# Mutations in a nanobody against an intracellular proteinase inhibitor

The target is an intracellular proteinase inhibitor from an unclassified Candidatus Frackibacter, possibly just one domain of it.

Target sequence: MQNYHGNIVLRAYDPKSKKLTTEKEVPVSVLVGQEQNYDLEVKSLHAQSVATGHLLSLDLYNSGNAFCEPETDLIIKDAEGKFVERVALNLPEGVDRILPLRNQRVVGIAKNLKPGKYTAEINIKNEGKDLISTKKEFKVEAKN

Starting nanobody: EVQLVESGGGLVQAGGSLRLSCVASGINVKRMAGAWYRQPPGNERDWVATILNENILYADSVKGRFTVSRDNAKNTLYLQMNSLEPEDTATYYCWDVYTDIWGQGTLVTVSS

Folding the sequences together gives this model.
């Protein structure tokens, strides 16, 4: 197994003048002899009280060898298993992927949580395909 | 690495104003889910405000008096505090939700 290094040259052109406006070399490294695998580990889920709702944070780790562009949805159920809310969790603005061997938190706001115990059904897609379906329990604490 | 450094704390009389700064390095402030927390002397840390994308949320105790803003050119998150009361006395912390990084805090003392 051997690492190979090269550059990708990105060129941007003015759509009216057709002149080159930007050229950028992007360094790339490739492992030869391995297939791509998309593997995310779902770590901790946190809830923090904010004015009109709760800020939900989910920690992800890319243990695979390819970057992921995750679409994360939570289906939140109460202690009796009843549906409460669906919450999309997002990467930071301007961040579209999780690189291999990197941690990344995704965040969203839930509006219908009261203090109590919940189960989040966590569904993550990568490039439109289901990658993870798992569950995590979490608590919502009373506001200070 | 990501680092947050608060400044702008100090002593101010009740009714006065103060602006806190949180200078970010290693991350763009526009990509932060930036939050302000405060810890009054001898008490637990309380949430003050959060800015997440287009949403700015405030604790009821500060709503209408405090304002969060960003300056992308200076990579800085601000907390403008107006109509200060002695109960606002605390160490104020900046926090980024996405990275789970806290600053070291800046002390605000409001005298009666």
């Amino acid at each position: 197994m051997q690492n190979y290094h090269g550059n990708i040259v990105l060129r941007a052109y003015d759509p009216k003048s057709k002149k080159l406006t930007t050229e950028k070399e992007v360094p790339v490294s490739v492992l030869v002899g391995q297939e791509q695998n998309y593997d995310l580990e779902v770590k901790s889920l946190h809830a923090q009280s904010v004015a009109t709702g709760h800020l939900l944070s989910l920690d992800l780790y890319n243990s695979g060898n390819a970057f992921c562009e995750p679409e994360t949805d939570l289906i939140i159920k109460d202690a009796e298993g009843k549906f409460v809310e669906r919450v999309a969790l997002n990467l930071p603005e301007g961040v579209d992927r999780i690189l291999p061997l990197r941690n990344q938190r995704v965040v969203g706001i839930a509006k219908n949580l009261k203090p109590g115990k919940y189960t989040a059904e966590i569904n993550i897609k990568n490039e439109g395909k289901d990658l993870i379906s798992t569950k995590k329990e979490f608590k919502v604490e009373a506001k200070n | 690495e990501v680092q947050l450094v608060e400044s702008g704390g100090g002593l101010v009389q009740a009714g006065g104003s103060l602006r806190l700064s949180c200078v970010a390095s290693g991350i763009n402030v526009k990509r932060m889910a930036g939050a302000w927390y405060r810890q009054p002397p001898g008490n637990e840390r309380d949430w003050v405000a959060t800015i997440l994308n287009e949403n700015i949320l405030y604790a009821d105790s500060v709503k209408g008096r405090f304002t969060v803003s960003r300056d992308n050119a200076k990579n800085t998150l601000y907390l403008q505090m107006n109509s200060l009361e002695p109960e606002d006395t605390a160490t104020y912390y900046c926090w980024d939700v996405y990275t789970d990084i806290w600053g070291q805090g800046t002390l605000v003392t409001v005298s009666s």

Numbering runs sequentially along each chain, not by an antibody scheme. All structures and binding effects here are predictions, not measurements.

The site combines strands bearing the target's Gln48, Val50, Leu55, Arg105, Val107 and Ile109 with a loop spanning its Asn90 to Glu93. At the start, the nanobody's CDR1 reaches that loop, while CDR2 and framework Trp47 cover hydrophobic side chains. CDR3 meets both strands and loop, its Asp100 forming a salt bridge with target Arg105.

Each mutant is made from the parent, meaning the best design so far, and compared with it. Residues are the nanobody's unless identified as the target's.

## Arg31Leu, Leu57Trp and Tyr58Leu

Arg31 in CDR1 hydrogen-bonds to the backbone of target Glu93. In CDR2, Leu57 rests on target Val50 and Tyr58 grazes target Ala51. Against the parent, this mutant loses on predicted binding and is dropped.

Trp57 spreads over the target's Val50, Ala51 and Ile109, but Leu31 only leans on target Glu93, and Val97 leaves target Val107. The lost hydrogen bond may contribute, though no mutation is isolated.

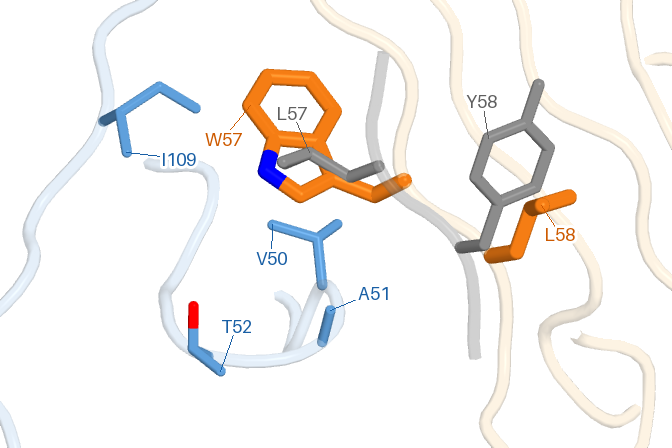
Leu57Trp and Tyr58Leu near target Val50, Ala51 and Ile109, with old side chains gray, new ones orange and target residues blue. Throughout, dashed lines are the polar contacts of just the one model drawn; only those that persist from model to model count as bonds in the text.

## Leu52Tyr, Asn53Arg and Asn55Glu

In CDR2, Leu52 lies against the target's Val107 and Ile109, while Asn53 and Asn55 skim its Glu93 and Ile109, respectively. The bottom line is improved predicted binding, and the mutant becomes the parent.

Tyr52 covers target Val107 through Ile109 and hydrogen-bonds to the Val107 backbone. Arg53 lies along target Asn90 and bonds to the target's Leu91 backbone, as Tyr98 now does too. Glu55 stays peripheral. Reaching exposed backbone while keeping hydrophobic cover plausibly explains the gain, which belongs to the set.

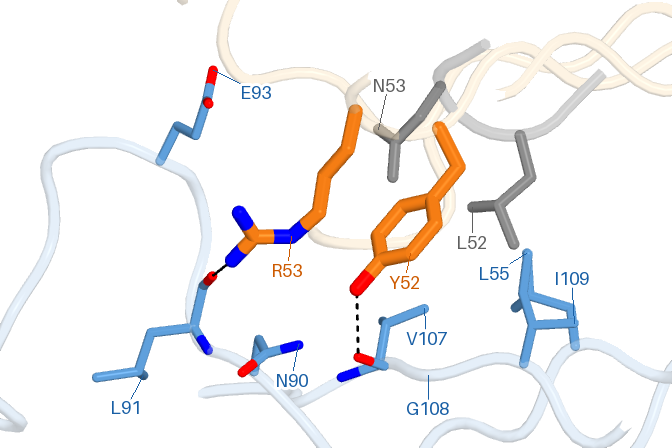
Leu52Tyr and Asn53Arg beside target Asn90, Leu91, Val107 and Ile109.

## Lys30Glu, Tyr52Ile and Arg53Ser

Lys30 in CDR1 brushes target Glu93, while Tyr52 and Arg53 bond to the target's strand and loop backbone, respectively. Predicted binding trails the parent's, so the parent stays.

Ile52 keeps only target Val107, and Ser53 scarcely reaches the loop. The shorter side chains give up their hydrogen bonds, a likely cost, and Glu30 puts an acid near target Glu93.

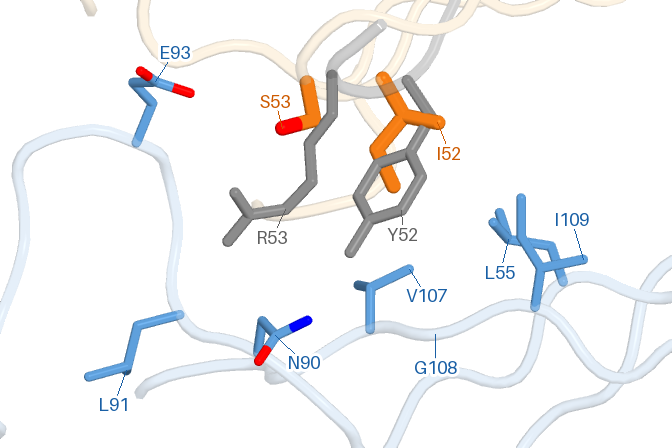
Tyr52Ile and Arg53Ser near target Asn90, Leu91, Glu93 and Val107.

## Tyr52Leu and Tyr98Phe

Tyr52 bonds to the target's Val107 backbone. Tyr98 in CDR3 bonds to the backbone of target Asn90 and Leu91 while nestling between loop and strand. Think of this pair as a predicted downgrade, and it is not kept.

Leu52 touches only target Ile109. Phe98 still contacts the target's Leu91, Pro92 and Val107, but has no hydroxyl for hydrogen bonding. Hydrophobic contact alone seems insufficient at one or both positions.

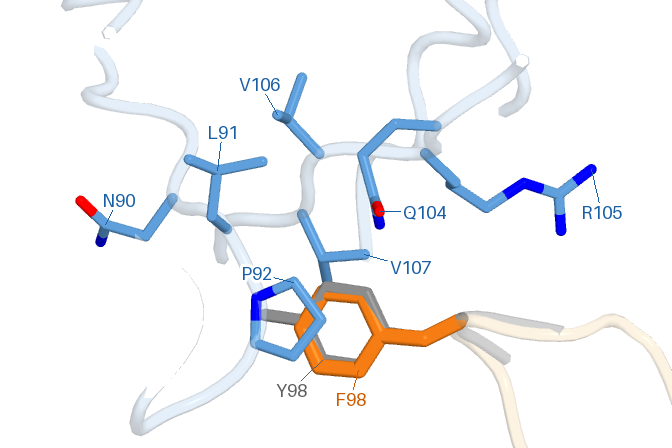
Tyr98Phe among target Asn90, Leu91, Pro92 and Val107.

## Leu57Pro and Tyr58Leu

Leu57 sits against the target's Val50 and Ala51, and Tyr58 just reaches the latter. The mutant is predicted to bind less well than the parent and is set aside.

Pro57 retains only target Val50, and Leu58 remains marginal. Proline offers less reach and may distort the backbone, but losing Tyr58 could also matter.

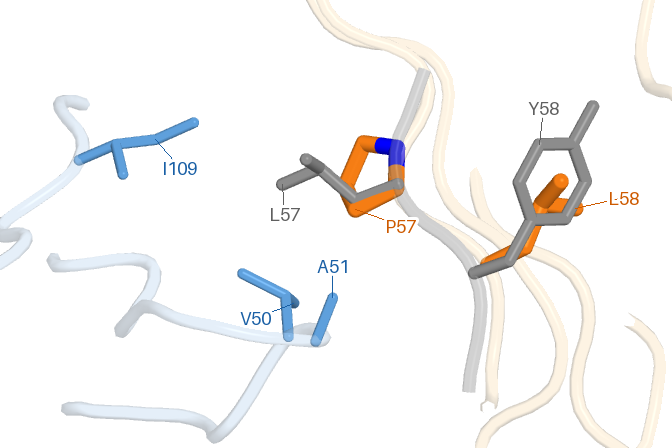
Leu57Pro and Tyr58Leu near target Val50, Ala51 and Ile109.

## Arg31Tyr, Thr50Lys and Val97Asn

Arg31 bonds to target Glu93, and Thr50 in CDR2 lightly touches the target's Val50 and Leu55. Val97 in CDR3 rests on target Leu55 and Val107, its backbone bonding to target Arg105. The predicted result is much poorer binding, and the parent stands.

The mutant has no reliable placement, so its contacts cannot be read. Putting charged Lys50 and polar Asn97 against a hydrophobic patch is a plausible cause.

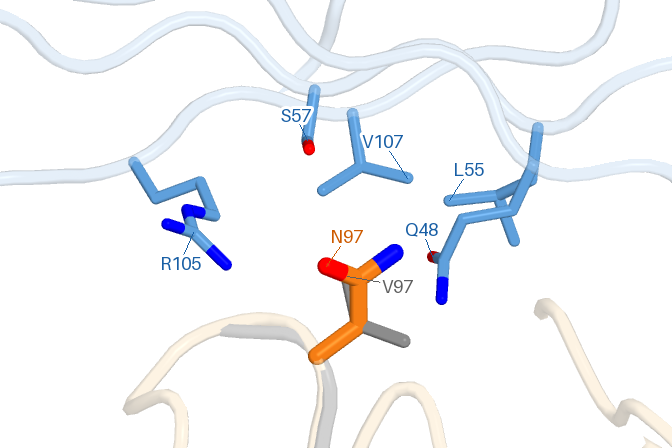
Val97Asn laid onto the parent's pose, near target Leu55, Arg105 and Val107.

## Tyr52Arg, Val97Asn and Tyr98Arg

Tyr52, Val97 and Tyr98 all contact target Val107, and each hydrogen-bonds to the target. Predicted binding falls far behind the parent's, and the mutant is discarded.

No dependable binding geometry emerges. The mutations probably strip hydrophobic cover from the strand, and Arg98 may bring positive charge too near target Arg105.

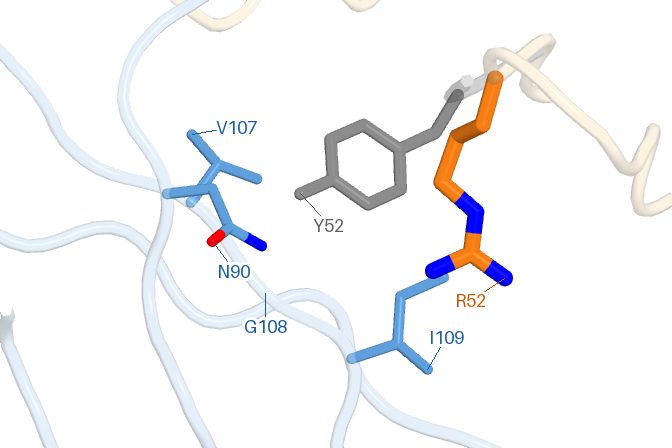
Tyr52Arg laid onto the parent's pose, near target Asn90, Val107 and Ile109.

## Arg31Ser

Arg31 contacts the target through its hydrogen bond to the Glu93 backbone. This single mutation is a predicted upgrade and is carried forward.

Ser31 preserves the bond, and neighboring Lys30 settles against target Glu93. A small polar residue may make the same connection with less crowding and less flexibility to surrender on binding.

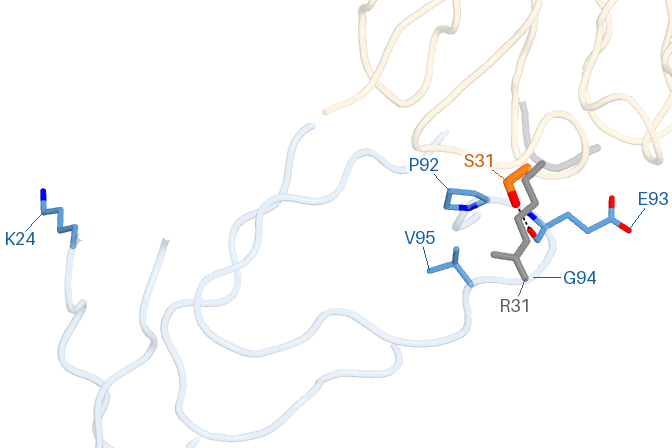
Arg31Ser beside target Pro92, Glu93 and Gly94.

## Ser31Val, Leu57Trp and Tyr58Val

Ser31 bonds to the target's Glu93 backbone, Leu57 contacts its Val50, and Tyr58 skims its Ala51. Against the parent, the mutant loses heavily on predicted binding and is dropped.

Trp57 again widens its coverage, and Thr50 gains a hydrogen bond to target Gln48. However, Val31 makes no bond to the loop, and Tyr52 loses its bonds to the target's Asn90 and Val107. Extra hydrophobic contact apparently fails to compensate.

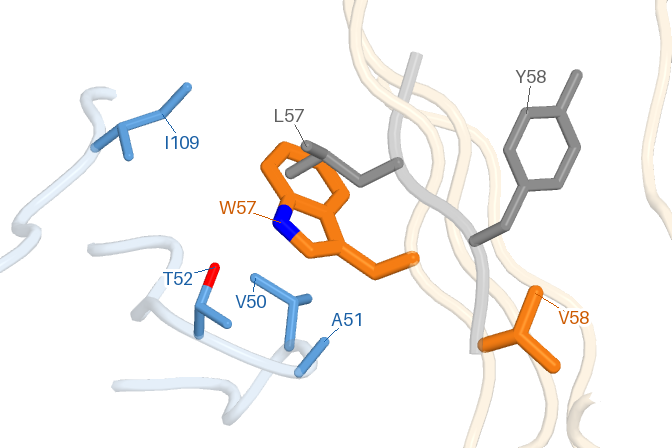
Leu57Trp and Tyr58Val near target Val50, Ala51 and Ile109.

## Tyr58Leu and Tyr98Arg

Tyr58 sits at the rim by target Ala51, whereas Tyr98 spans the target's loop and its strand from Arg105 to Val107. The predicted outcome is far poorer binding, leaving the parent in place.

The complex cannot be modelled with confidence. Arg98 is the stronger suspect, since it replaces a well-surrounded ring with a charge and earlier Leu58 mutants could still be placed.

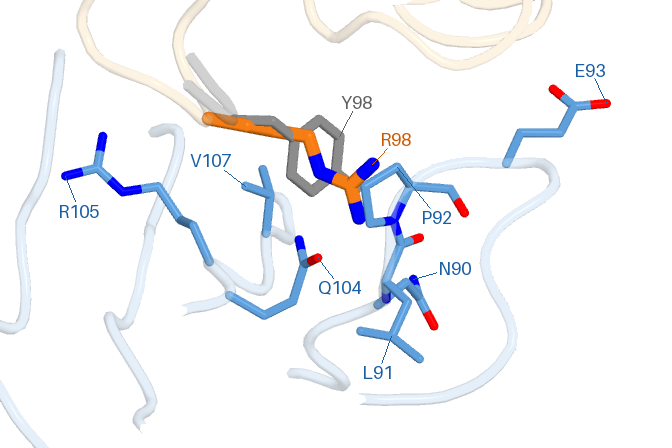
Tyr98Arg laid onto the parent's pose, among target Leu91, Pro92, Arg105 and Val107.

## Val97Tyr and Tyr98Phe

Val97 touches target Leu55 and bonds through its backbone to target Arg105, while Tyr98 bonds to the target's loop. Predicted binding lags far behind the parent's, so neither mutation is kept.

The mutant's position on the target is uncertain. Phe98 allowed a defined complex earlier, which suggests that tyrosine is too bulky at 97, perhaps compounding the missing hydroxyl.

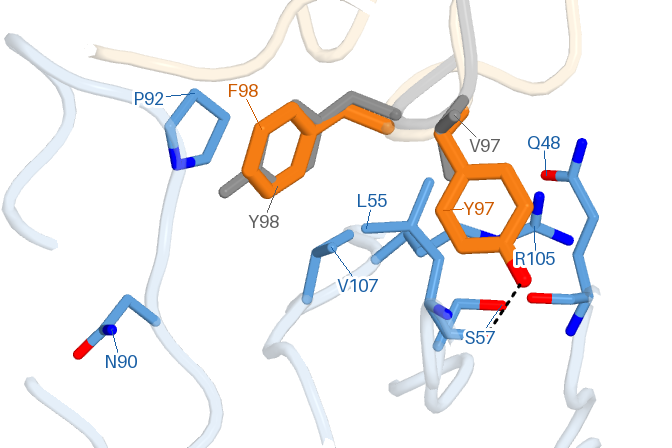
Val97Tyr and Tyr98Phe with target Leu55, Asn90, Pro92, Arg105 and Val107.

## Tyr52Arg and Tyr98Val

Both tyrosines contact the target's Val107 and hydrogen-bond to its Asn90, Tyr98 by way of the target backbone. Think of this pair as a large predicted downgrade, with the parent retained.

Again no trustworthy complex results. Valine is probably too short to bridge loop and strand, and arginine may be a poor cover for the hydrophobic surface under Tyr52.

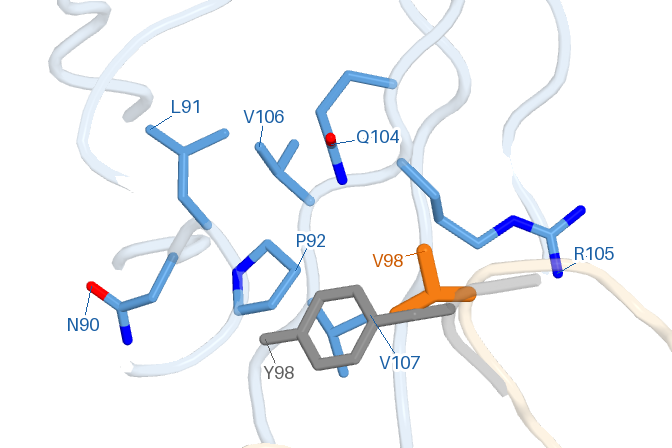
Tyr98Val laid onto the parent's pose, near target Leu91, Pro92 and Val107.

## Lys30Ile, Tyr52Gln and Asp100Glu

Lys30 leans on target Glu93, Tyr52 covers target Val107 through Ile109, and Asp100 now only grazes target Arg105. The mutant is predicted to bind far less well than the parent and goes no further.

Ile30 still touches target Glu93, and Glu100 forms a salt bridge with target Arg105. Gln52 keeps the bond to the target's Val107 backbone but leaves its Asn90, Gly108 and Ile109, while Leu57 shifts off target Val50. The ring at 52 may therefore matter beyond its hydrogen bond.

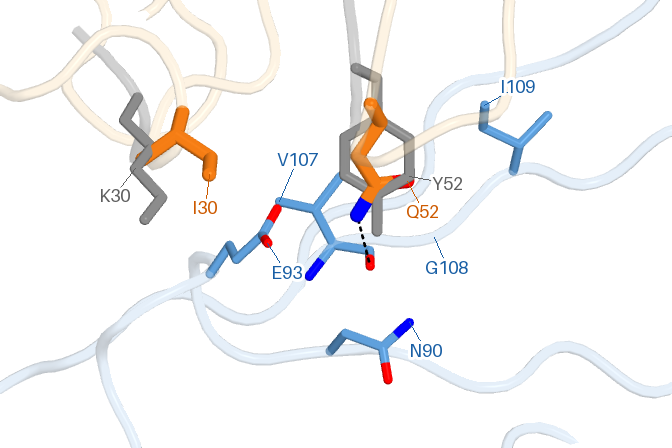
Tyr52Gln and Lys30Ile near target Asn90, Glu93, Val107 and Ile109.

## Asn28Lys and Leu57Phe

Asn28 in CDR1 has no persistent target contact, and Leu57 touches target Val50. The bottom line is better predicted binding, making this mutant the parent.

Phe57 spans the target's Val50 and Ile109, although Tyr52 gives up its bond to target Asn90. Lys28 stays clear of the target, so the ring is the likelier contributor, without being isolated. Trp57 also reached Ile109 in mutants that fared worse, so either size matters or the accompanying mutations outweighed it.

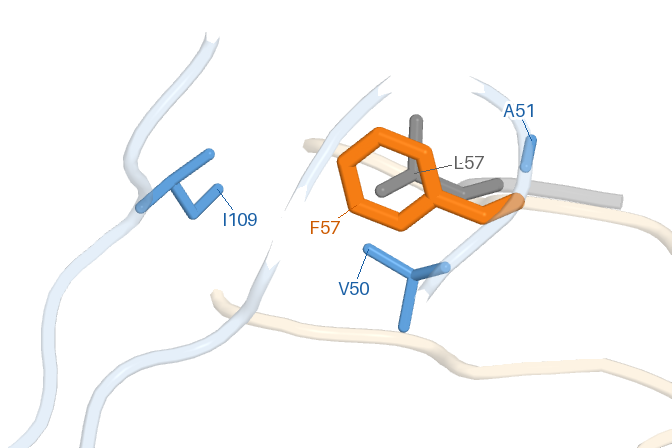
Leu57Phe beside target Val50, Ala51 and Ile109.

## Val29Ser, Met32Asp and Glu54Asp

Val29 and Met32 in CDR1 and Glu54 in CDR2 make no lasting contact with the target. Predicted binding trails the parent's, and the mutant is dropped.

Ser29 and Asp54 remain uninvolved. Asp32 meets the target's Pro92 and bonds to its Glu93 backbone, but sits close to that glutamate's negative charge. Ser31 and Tyr98 lose their bonds to the loop, suggesting that the new contact displaces better ones.

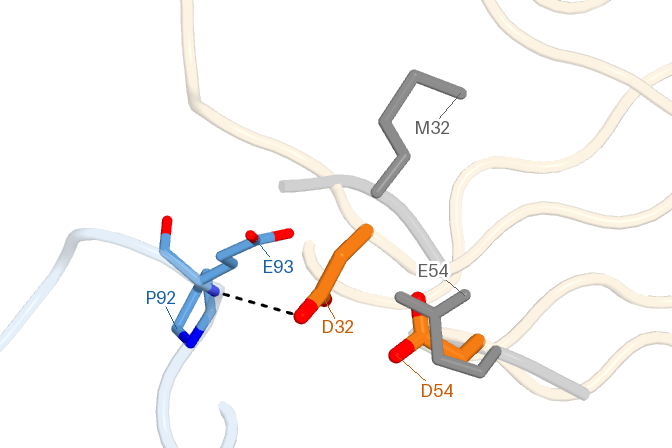
Met32Asp and Glu54Asp, with target Pro92 and Glu93.

## Met32Asp

Here Met32, with no steady contact of its own, changes alone. The mutation amounts to a large predicted downgrade and is not kept.

Asp32 again bonds to the target's Glu93 backbone near a like charge, and Ser31 and Tyr98 again lose their loop bonds. A renewed salt bridge from Asp100 to target Arg105 does not rescue it. Repulsion is a likely cause, and methionine may also support the CDR1 fold. The contacts do not clearly explain why the triple mutant suffers less.

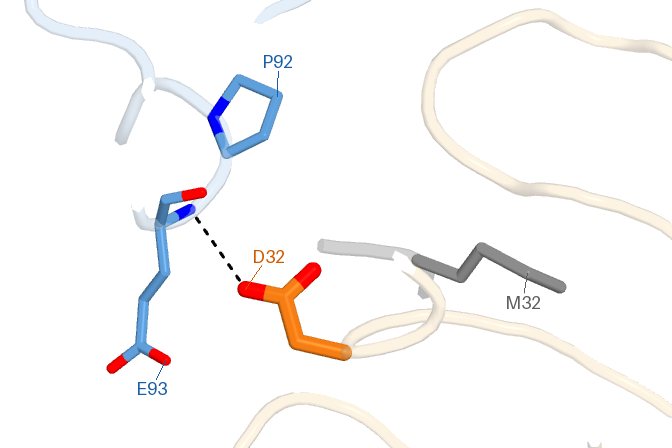
Met32Asp beside target Pro92 and Glu93.

## Lys30Ser

Lys30 only brushes target Glu93 in this parent. The mutant roughly ties on predicted binding, so the parent stays.

Ser30 is equally marginal, and Arg53 gains a salt bridge with target Glu93. Position 30 appears able to spare its long, charged side chain, though the new bridge may offset a small loss.

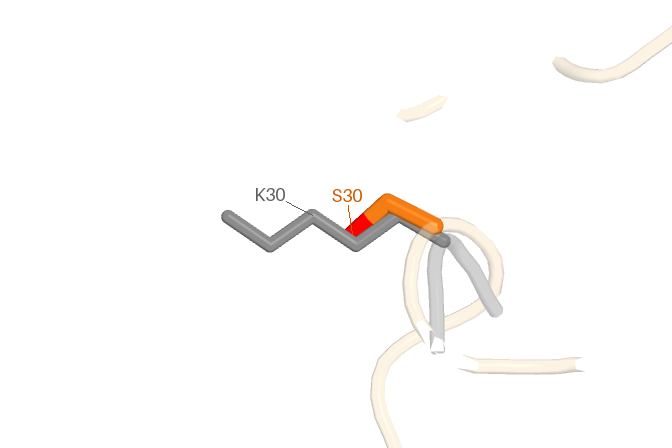
Lys30Ser, with no target residue close enough to be drawn.

## Phe57Gln

Phe57 lies across the target's Val50 and Ile109. The predicted result is much poorer binding, and the mutation is discarded.

Gln57 keeps target Val50 and hydrogen-bonds to target Thr52, but loses target Ile109. Lys30 gains a salt bridge with target Glu93. These polar additions apparently cannot replace a hydrophobic ring over the patch.

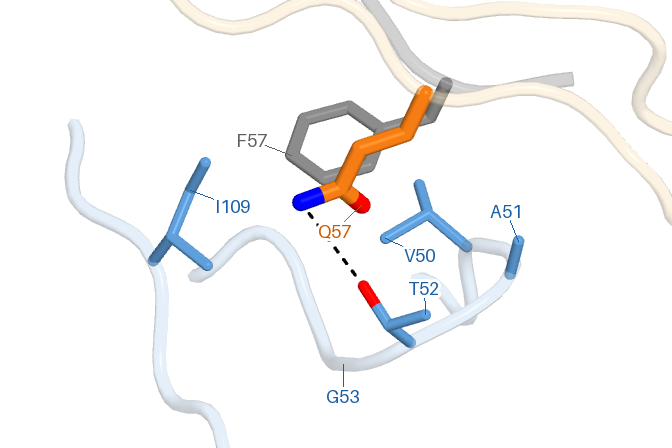
Phe57Gln near target Val50, Thr52 and Ile109.

## What this target wants

The best design carries Asn28Lys, Arg31Ser, Leu52Tyr, Asn53Arg, Asn55Glu and Leu57Phe. It is predicted to bind far better than the starting nanobody, with a confidently modelled interface.

Final sequence: EVQLVESGGGLVQAGGSLRLSCVASGIKVKSMAGAWYRQPPGNERDWVATIYREEIFYADSVKGRFTVSRDNAKNTLYLQMNSLEPEDTATYYCWDVYTDIWGQGTLVTVSS

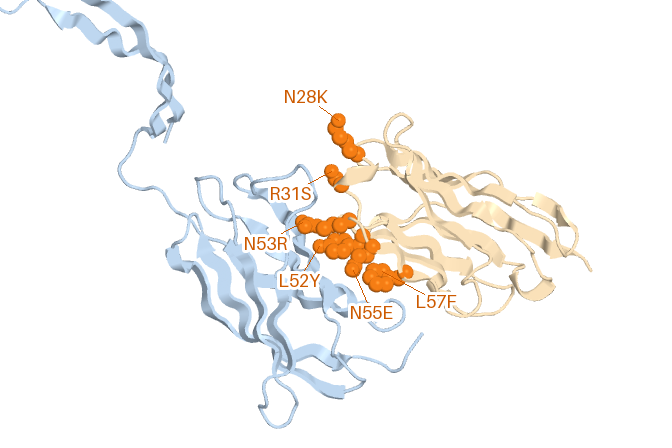
The final complex, with the target pale blue, the nanobody pale orange and side chains that differ from the start as orange spheres.

The predictions favor hydrophobic cover on the target's strands together with hydrogen bonds to its exposed backbone. Tyrosine supplies both at 52, over target Val107 and Ile109, and at 98, between that strand and target Asn90 to Pro92. Every replacement of these tyrosines fares worse, though always alongside other mutations.

At 57 the predictions favor phenylalanine across target Val50 and Ile109. Along the target's loop, they favor small, polar serine at 31 for the Glu93 backbone and long arginine at 53 for the Leu91 backbone. Compact Val97 is worth keeping, as are Tyr37 and Trp95 at target Gln48 and Trp47 at target Val50 and Ala51, although those last three go untested.

The modelled results argue against aspartate at 32 near target Glu93 and glutamine at 57. Less directly, they discourage nonpolar residues at 31, lysine at 50, polar or bulky residues at 97, and arginine at 52 or 98. Added salt bridges do not by themselves signal stronger predicted binding, so the backbone bonds and hydrophobic cover come first.